# Mutating a minibinder against a TfoX N-terminal domain-containing protein

The target is a TfoX N-terminal domain-containing protein from Hyphomicrobiales.

Target sequence: MAVSSEYKAFVLEALDPLGDIRIRNMFGGAGVYYRDLMFGLIASETLHFKADDINKGAFEDEGMTQFLYEAPPKDGKEGRKISMSYWEIPGRLYDEPEELIEWAKAAIEAATRNKKTKPKRKKTSKKKLAGRKK

Starting binder sequence: DEEIEEFLDEFLDEEAGPSKEEILYLLEHIELFALIFIKNEEIRKIVKEMVEEVKKVDSKEEIRKIIKRALRKIKKIDPNVAKEMLEFLN

Predicted complex (target, then binder):
């Protein structure tokens, strides 16, 4: 079932202090983006944040679980590096707006770190500069 | 089909469009969401193969062909899924 407009509006309002938040539906869920960076995921009307070894302890201390499993790299799929670990946020954070934003910022940092582990190759804008200078 | 071609020509313009890294980032999100929300195993397989093929090529022309082929296959199975993929990439 698609993420309702009401739930998306609720999440947008809760995350409003961050600025530049977009929620993009995909199939039965939605991605939550800060600018072009996905740091959250909505499934079954439940918000999840990106976490890695730096911030996942906070989720574990609250008894939260990871939404998506990382594939075990043993029997011939060792190439499945998972950069998309998403953990359900504690429900209490909706009553703690400043803390919710702290957790969201930590998720954005985790998503940023995950993206930085890939080689950088940016070659998409050269024509714009050259074409304009003529 | 014509809509797919027109979108991909603009999206994958070699000079104006996103880099391979940016394209792959979006495609990997599509793969993630397909795994979670799409029960059709044939569609899941098409998406997974699309992502793996894109990883192996560097030219946007090759990437365009890979994505086009995947979208055409998916459209024949479930046109709504193909439509959502186009909208997401847009």
């Amino acid at each position: 079932m698609a993420v309702s407009s009401e739930y998306k509006a609720f999440v947008l309002e809760a995350l409003d202090p961050l600025g530049d938040i977009r929620i993009r539906n995909m199939f039965g869920g939605a991605g939550v983006y800060y600018r072009d960076l996905m740091f959250g995921l909505i499934a079954s009307e439940t918000l999840h944040f990106k976490a890695d070894d730096i911030n996942k302890g906070a989720f574990e201390d609250e008894g939260m679980t990871q939404f998506l499993y990382e594939a075990p790299p043993k029997d011939g799929k060792e190439g499945r590096k998972i950069s998309m670990s998403y953990w359900e946020i504690p429900g209490r954070l909706y009553d703690e707006p400043e803390e919710l934003i702290e957790w969201a910022k930590a998720a954005i940092e985790a998503a940023t770190r995950n993206k930085k582990t890939k080689p950088k190759r940016k070659k998409t804008s050269k024509k714009k500069l050259a074409g304009r200078k003529k | 089909d014509e809509e797919i071609e027109e979108f991909l020509d603009e999206f994958l313009d070699e000079e104006a469009g996103p880099s391979k890294e940016e394209i792959l980032y979006l495609l990997e999100h599509i793969e993630l969401f397909a795994l979670i929300f799409i029960k059709n195993e044939e569609i899941r397989k098409i998406v997974k193969e699309m992502v793996e093929e894109v990883k192996k090529v560097d030219s946007k022309e090759e990437i365009r062909k890979i994505i086009k082929r995947a979208l055409r296959k998916i459209k024949k199975i479930d046109p709504n899924v193909a439509k959502e993929m186009l909208e997401f990439l847009n």

All structures and binding changes described here are computed predictions, not experimental observations.

## Variant 1

Is the binder with Leu26Ile and Phe37Glu expected to improve on the starting design?

Prediction: No, a large step backward. No reliable bound arrangement emerges. Binder Phe37 originally rests against target Phe27, Gly28, Gly29 and Ala43, where burying a charge is probably costly, though Leu26Ile may contribute. Only improvements are carried forward, so the starting design remains the parent sequence.

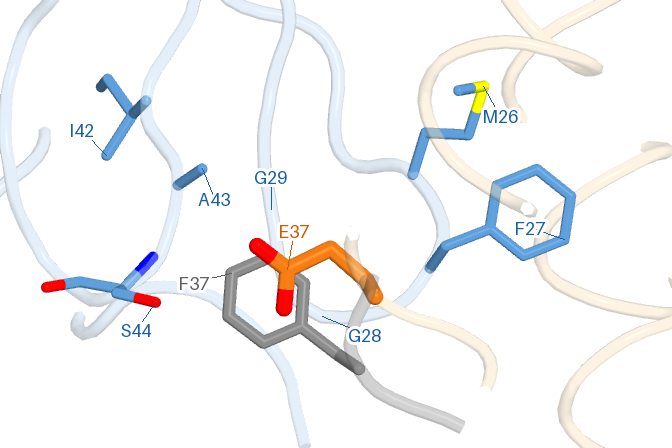
Phe37Glu near target Phe27, Gly28 and Ala43, with the old side chain gray, the new one orange and target residues blue. These views use one predicted model apiece and draw its polar contacts as dashes; the description keeps to bonds found in a majority of the models.

## Variant 2

What happens to binding when the binder carries Phe33Met?

Prediction: Binding probably deteriorates sharply. Methionine keeps the ring's contacts with target Met26, Phe27 and Ala30 but loses Gly29, Met38 and Leu41, suggesting a poorly filled hydrophobic patch. The binder shifts, and its His29 loses a hydrogen bond to target Tyr33.

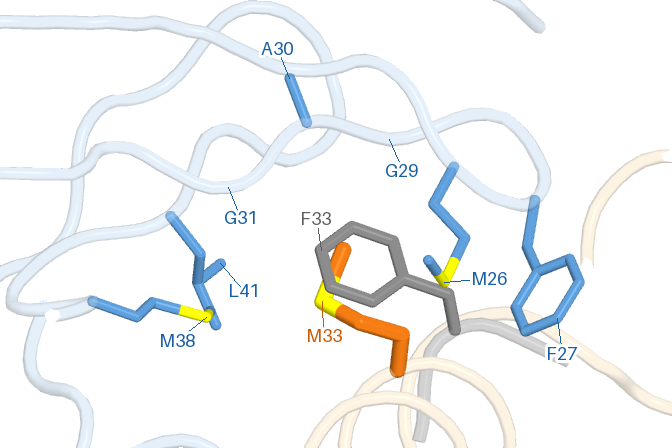
Phe33Met near target Met26, Phe27, Met38 and Leu41.

## Variant 3

What's the likely effect of Tyr25His?

Prediction: Likely a large loss in binding. Binder Tyr25 hydrogen-bonds to the backbone of target Met38 and lies against target Lys115. Histidine holds neither contact, perhaps because it is too short, and the binder moves.

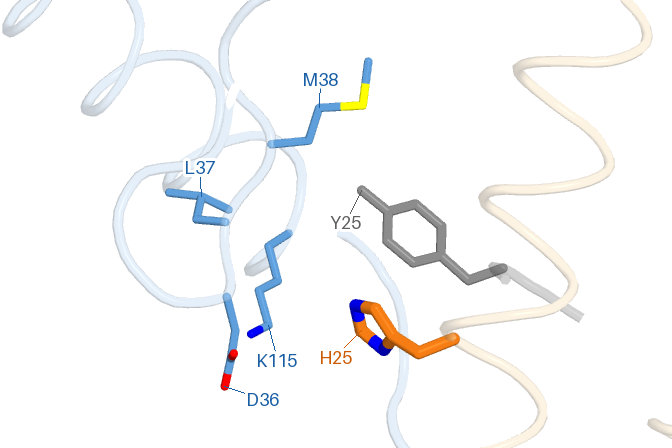
Tyr25His near target Met38 and Lys115.

## Variant 4

Do Phe33His and Phe88Tyr do anything to binding at all?

Prediction: Yes, they weaken it greatly. The binder can no longer be placed reliably. A polar histidine plausibly suits the greasy patch around target Met26 and Leu41 poorly, but the two mutations are not separated here.

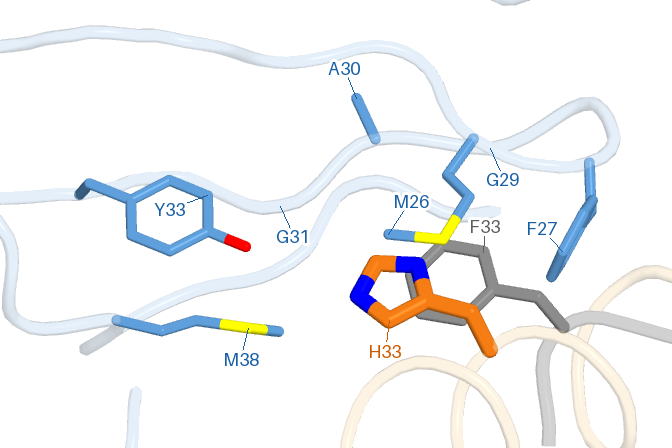
Phe33His near target Met26, Phe27 and Met38.

## Variant 5

Does Lys48Met make this a better binder?

Prediction: Yes, it does. Lys48, on the binder's third helix, has no lasting target contact, whereas methionine settles against target Tyr69, an aromatic partner suited to its nonpolar side chain. Binder Leu32 also gains target Leu41 and Tyr86, although binder His29 lets go of target Tyr33. Lys48Met joins the parent sequence.

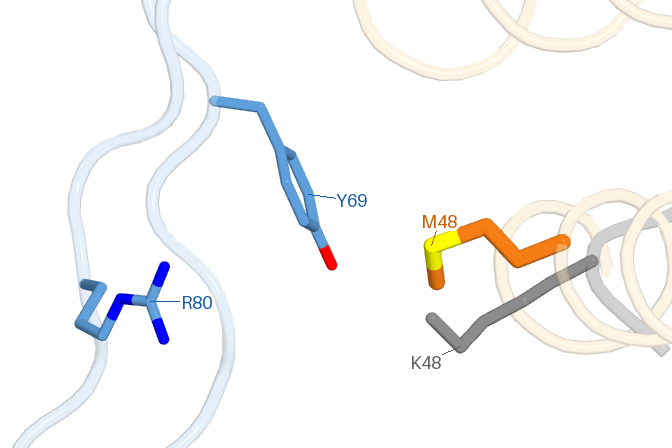
Lys48Met near target Tyr69 and Arg80.

## Variant 6

Is Phe33Met expected to improve on this new parent sequence?

Prediction: No, a step backward. Methionine again covers less than the ring, losing target Gly31 and Leu41. Binder Tyr25 also loses its hydrogen bond to the target backbone.

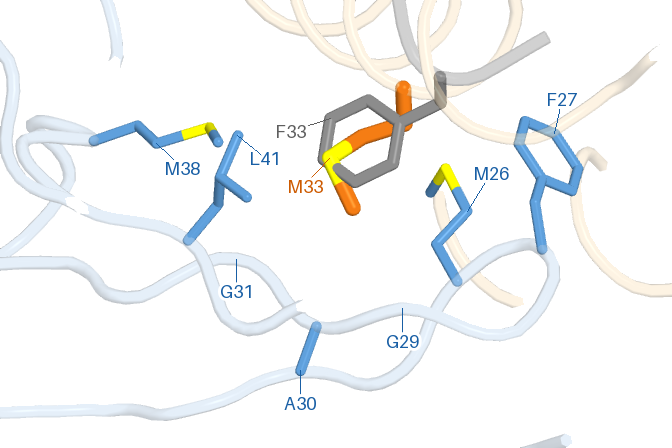
Phe33Met near target Gly31, Met38 and Leu41.

## Variant 7

What happens to binding when the binder carries both His29Asn and Phe33Met?

Prediction: Binding probably improves. Asparagine touches target Met38 as histidine does, but binder Met33 now spans target Met26, Phe27, Gly29, Ala30, Met38 and Leu41. Only His29Asn distinguishes this from variant 6, so a smaller neighbor one helical turn away may let methionine seat fully. Both mutations join the parent sequence.

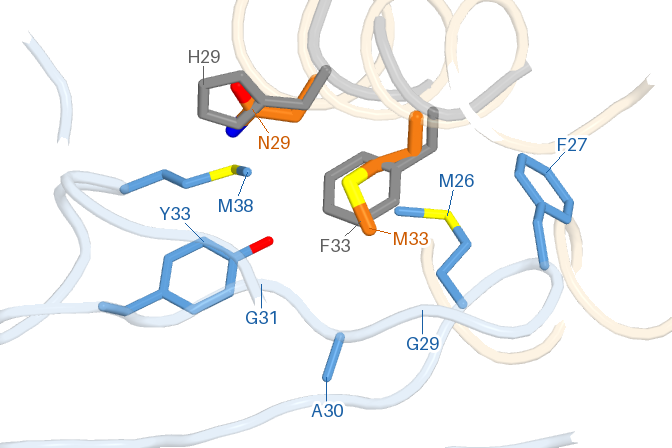
His29Asn and Phe33Met near target Met26, Tyr33 and Met38.

## Variant 8

What's the likely effect of Leu32Phe, Val81Ile, Glu84Pro and Phe88Leu?

Prediction: Likely a large loss in binding. Proline removes binder Glu84's hydrogen bond to the backbone of target Phe27 and may distort the fifth helix. Binder positions 32 and 88 also lose target Met38 and Tyr33, respectively, so the blame may be shared.

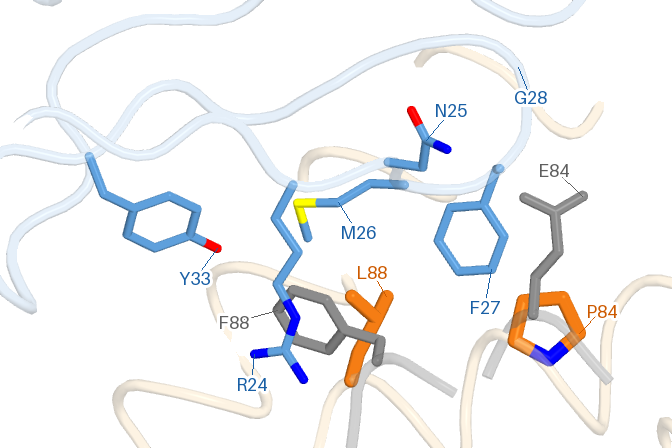
Phe88Leu and Glu84Pro near target Arg24, Phe27 and Tyr33.

## Variant 9

Do Met33Leu and Ile38Tyr affect binding at all?

Prediction: Yes, they weaken it greatly. Branched leucine loses target Gly29, Ala30 and Leu41, while tyrosine in the binder's loop still touches target Phe27. Shape may matter as well as hydrophobicity at binder position 33, though the bulkier tyrosine could also hurt.

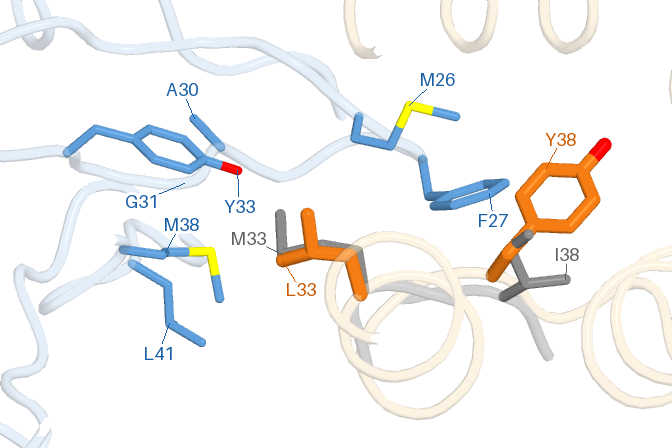
Met33Leu and Ile38Tyr near target Phe27, Ala30 and Leu41.

## Variant 10

Do Glu21Lys, Ala34Asp, Glu87Ser and Phe88Leu make a better binder?

Prediction: No, a worse one. Aspartate puts a charge against the nonpolar ring of target Phe27, a plausible penalty, and binder Leu88 trades target Tyr33 for Phe27. The new lysine and serine only graze the target.

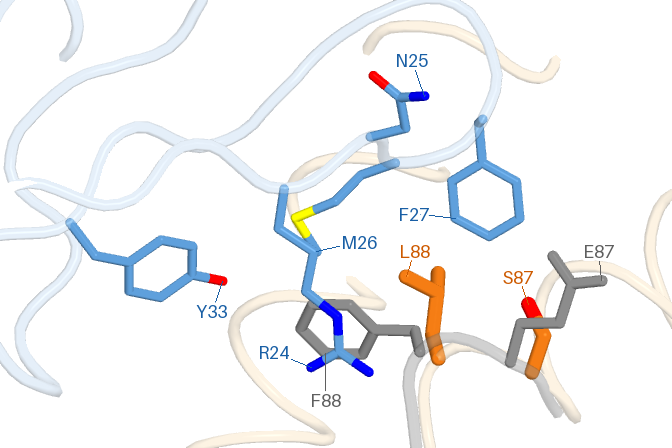
Phe88Leu and Glu87Ser near target Arg24, Met26 and Tyr33.

## Variant 11

Are Phe7Val, Arg44Lys, Val47Ile and Phe88Tyr expected to improve on the parent sequence?

Prediction: Yes, an improvement. Binder Tyr88 keeps a ring against target Arg24 and Met26 and gains a hydrogen bond to target Tyr33, while its backbone bond to Arg24 disappears. The added hydroxyl is a plausible cause, since the other positions make little or no contact, but it is not tested alone. All four mutations join the parent sequence.

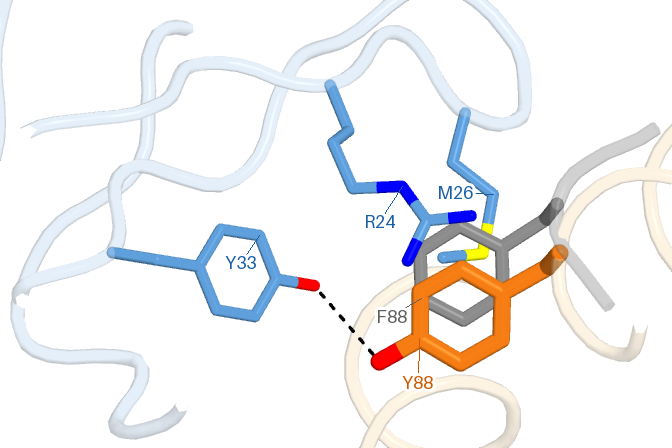
Phe88Tyr near target Arg24, Met26 and Tyr33.

## Variant 12

What happens to binding with Ile30Thr, Phe37Tyr, Val81Ala and Glu87Lys?

Prediction: Binding probably deteriorates sharply. Binder Tyr37 keeps the ring's contacts and adds a hydrogen bond to the backbone of target Ser44. However, polar threonine and small alanine may thin the hydrophobic cover around target Phe27, and binder Met33 loses target Met38.

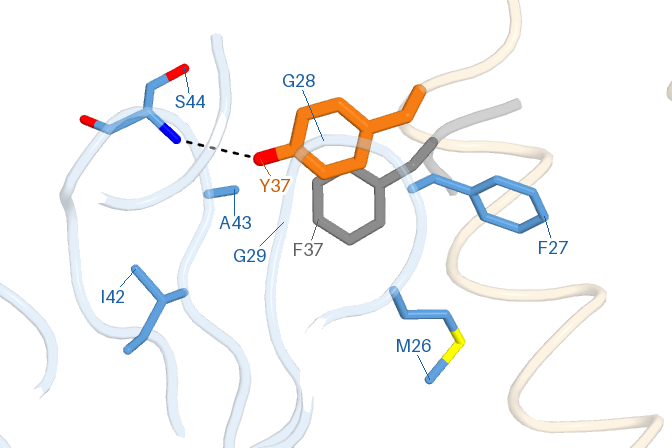
Phe37Tyr near target Phe27, Ala43 and Ser44.

## Variant 13

What's the likely effect of Glu22Ala, Glu41Gln, Glu84Met and Tyr88His?

Prediction: Likely a large loss in binding. Binder positions 84 and 88 lose their hydrogen bonds to the target's Phe27 backbone and Tyr33. The binder shifts, and new bonds to the target backbone at Asn25 and Glu70, plus contact with target Pro72, apparently fail to compensate.

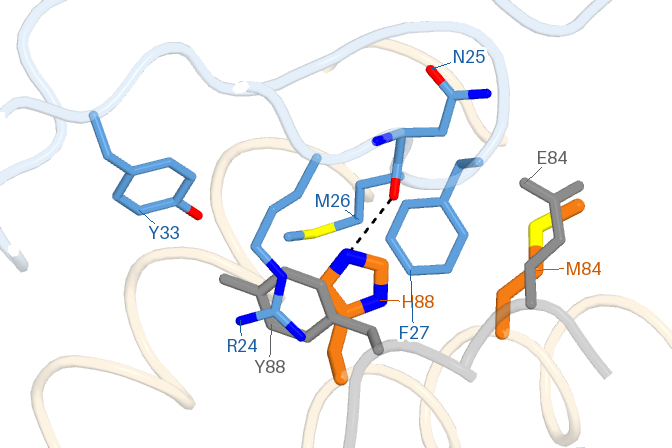
Tyr88His and Glu84Met near target Asn25, Phe27 and Tyr33.

## Variant 14

Do Ile38Val and Lys73Arg do anything to binding at all?

Prediction: Not really, they are neutral. Valine, smaller but still branched and nonpolar, preserves the contact with target Phe27. Neither residue at binder position 73 engages the target. The parent sequence stays unchanged.

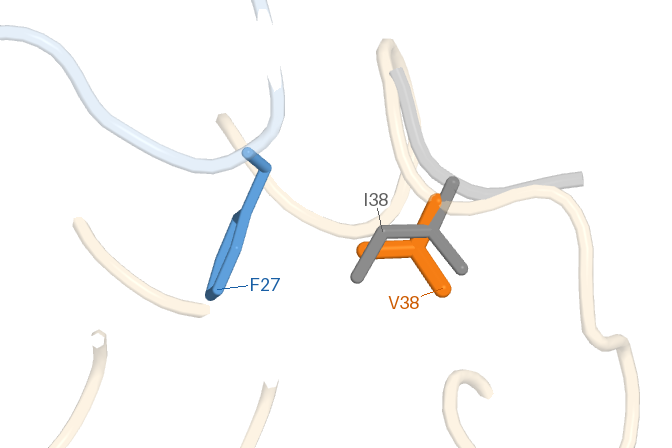
Ile38Val near target Phe27.

## Variant 15

Do Glu21Gln, Glu22Gln, Ala34Gly and Met48Tyr make a better binder?

Prediction: No, a worse one. Glycine removes the methyl group resting on target Phe27 and may loosen the binder's second helix. Tyrosine loses methionine's contact with target Tyr69. Binder positions 21 and 22 have no stable target partner before or after.

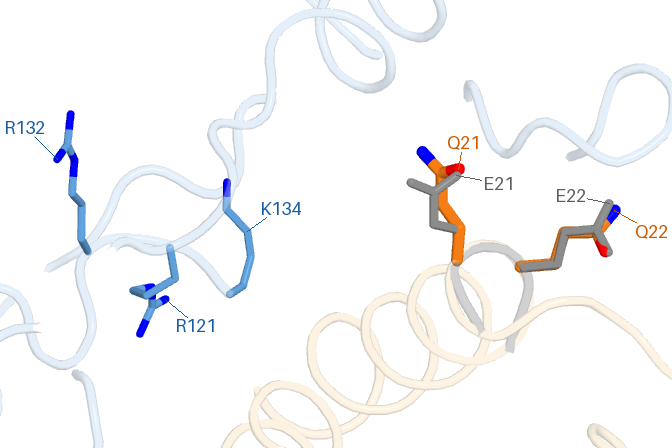
Glu21Gln and Glu22Gln with target Arg121, Arg132 and Lys134.

## Variant 16

Is Lys73Arg alone expected to improve on the parent sequence?

Prediction: No, roughly equal. The binder shifts, but this fourth-helix position keeps its positive charge and still forms no lasting target contact. The mutation is not kept.

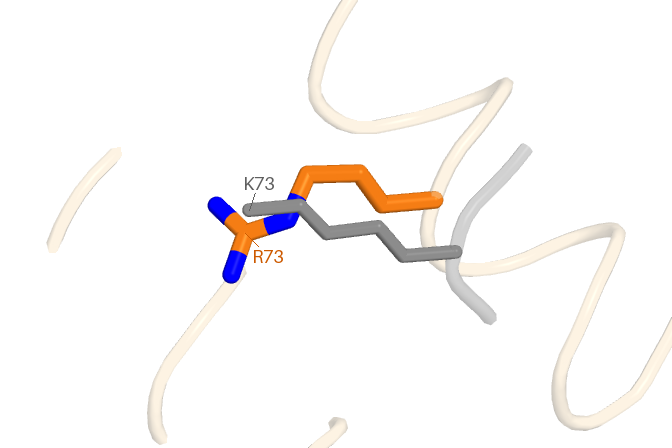
Lys73Arg, with no target residue close enough to draw.

## Variant 17

What happens to binding with Glu28Ile, Ile30Leu, Met48Leu and Met85Gln?

Prediction: Binding probably deteriorates. Binder Leu30 adds target Met26, but Leu48 loses target Tyr69, and polar Gln85 only brushes target Phe27. The binder also moves and loses the hydrogen bond from its Tyr88, so the losses seem to outweigh the gain.

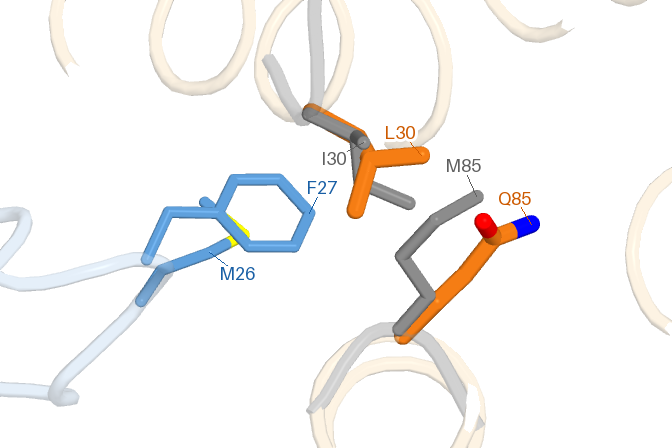
Ile30Leu and Met85Gln near target Met26 and Phe27.

## Variant 18

What's the likely effect of Tyr25Phe, Glu28Arg, Ala34Ile and Glu87Arg?

Prediction: Likely a large loss in binding. Phenylalanine still lies against target Lys115 but lacks the hydroxyl that bonds to the backbone of target Met38. Binder Arg87 gains hydrogen bonds yet brings positive charge near target Arg24. Either change could contribute.

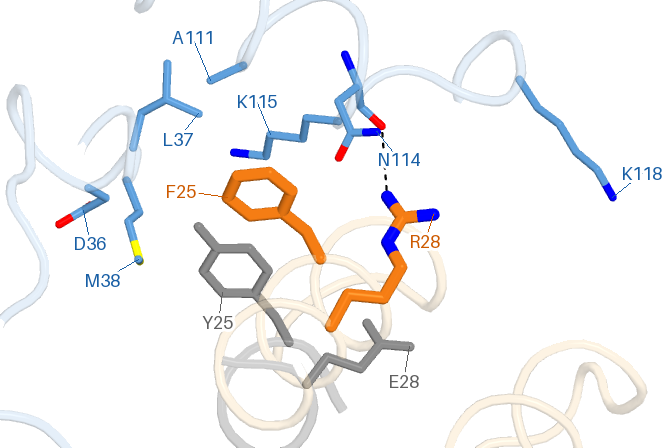
Tyr25Phe and Glu28Arg near target Met38, Lys115 and Lys118.

## Variant 19

Do Tyr25Phe and Leu32Pro affect binding at all?

Prediction: Yes, they weaken it greatly. Binder Phe25 gains contacts with target Asp36 and Leu37 and a backbone bond to target Lys115, but again loses the bond to Met38. Proline gives up most of leucine's contact with target Met38, Met84 and Tyr86 and probably disrupts the second helix.

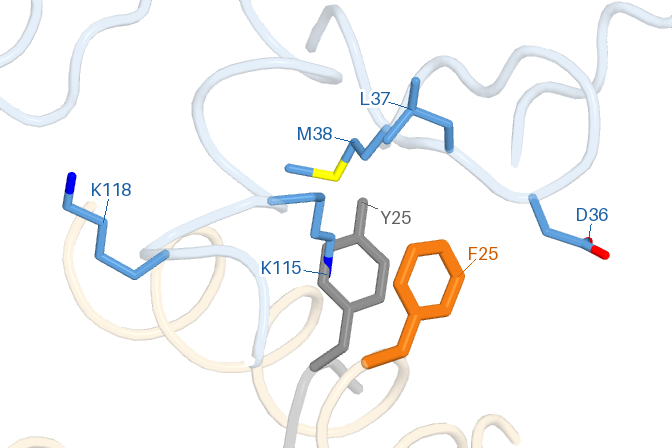
Tyr25Phe near target Asp36, Leu37, Met38 and Lys115.

## What the target wants from a binder

The best design is variant 11, predicted to bind far better than the start. It carries Phe7Val, His29Asn, Phe33Met, Arg44Lys, Val47Ile, Lys48Met and Phe88Tyr.

Final sequence: DEEIEEVLDEFLDEEAGPSKEEILYLLENIELMALIFIKNEEIKKIIMEMVEEVKKVDSKEEIRKIIKRALRKIKKIDPNVAKEMLEYLN

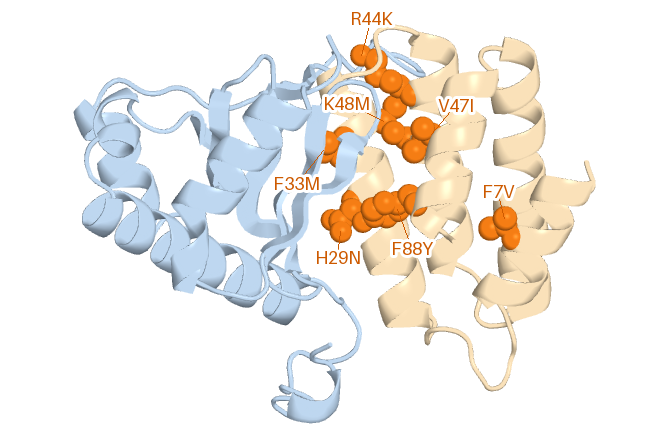
The final complex, with the target pale blue, the binder pale orange and side chains that differ from the start as orange spheres.

The predictions favor a largely nonpolar enclosure for target Phe27, built from binder Ile30, Ala34 and Phe37 on the second helix, isoleucine or valine at loop position 38, and Val81 and Met85 on the fifth helix. Binder position 33 needs a hydrophobic side chain spanning the patch from target Met26 to Leu41, with methionine favored only alongside binder Asn29. Binder Leu32, Leu35, Ile36 and Met48 extend the nonpolar surface over target Phe67, Tyr69, Met84 and Tyr86.

Around this core, the favored design makes hydrogen bonds from binder Tyr25 and Glu84 to the target backbone, and from binder Tyr88 to target Tyr33.

The predictions disfavor losing those bonds, placing charged or polar groups in the Phe27 enclosure, and putting proline in the contacting helices. Much of this is inferred from mutations made together, so the cost of each alone remains uncertain.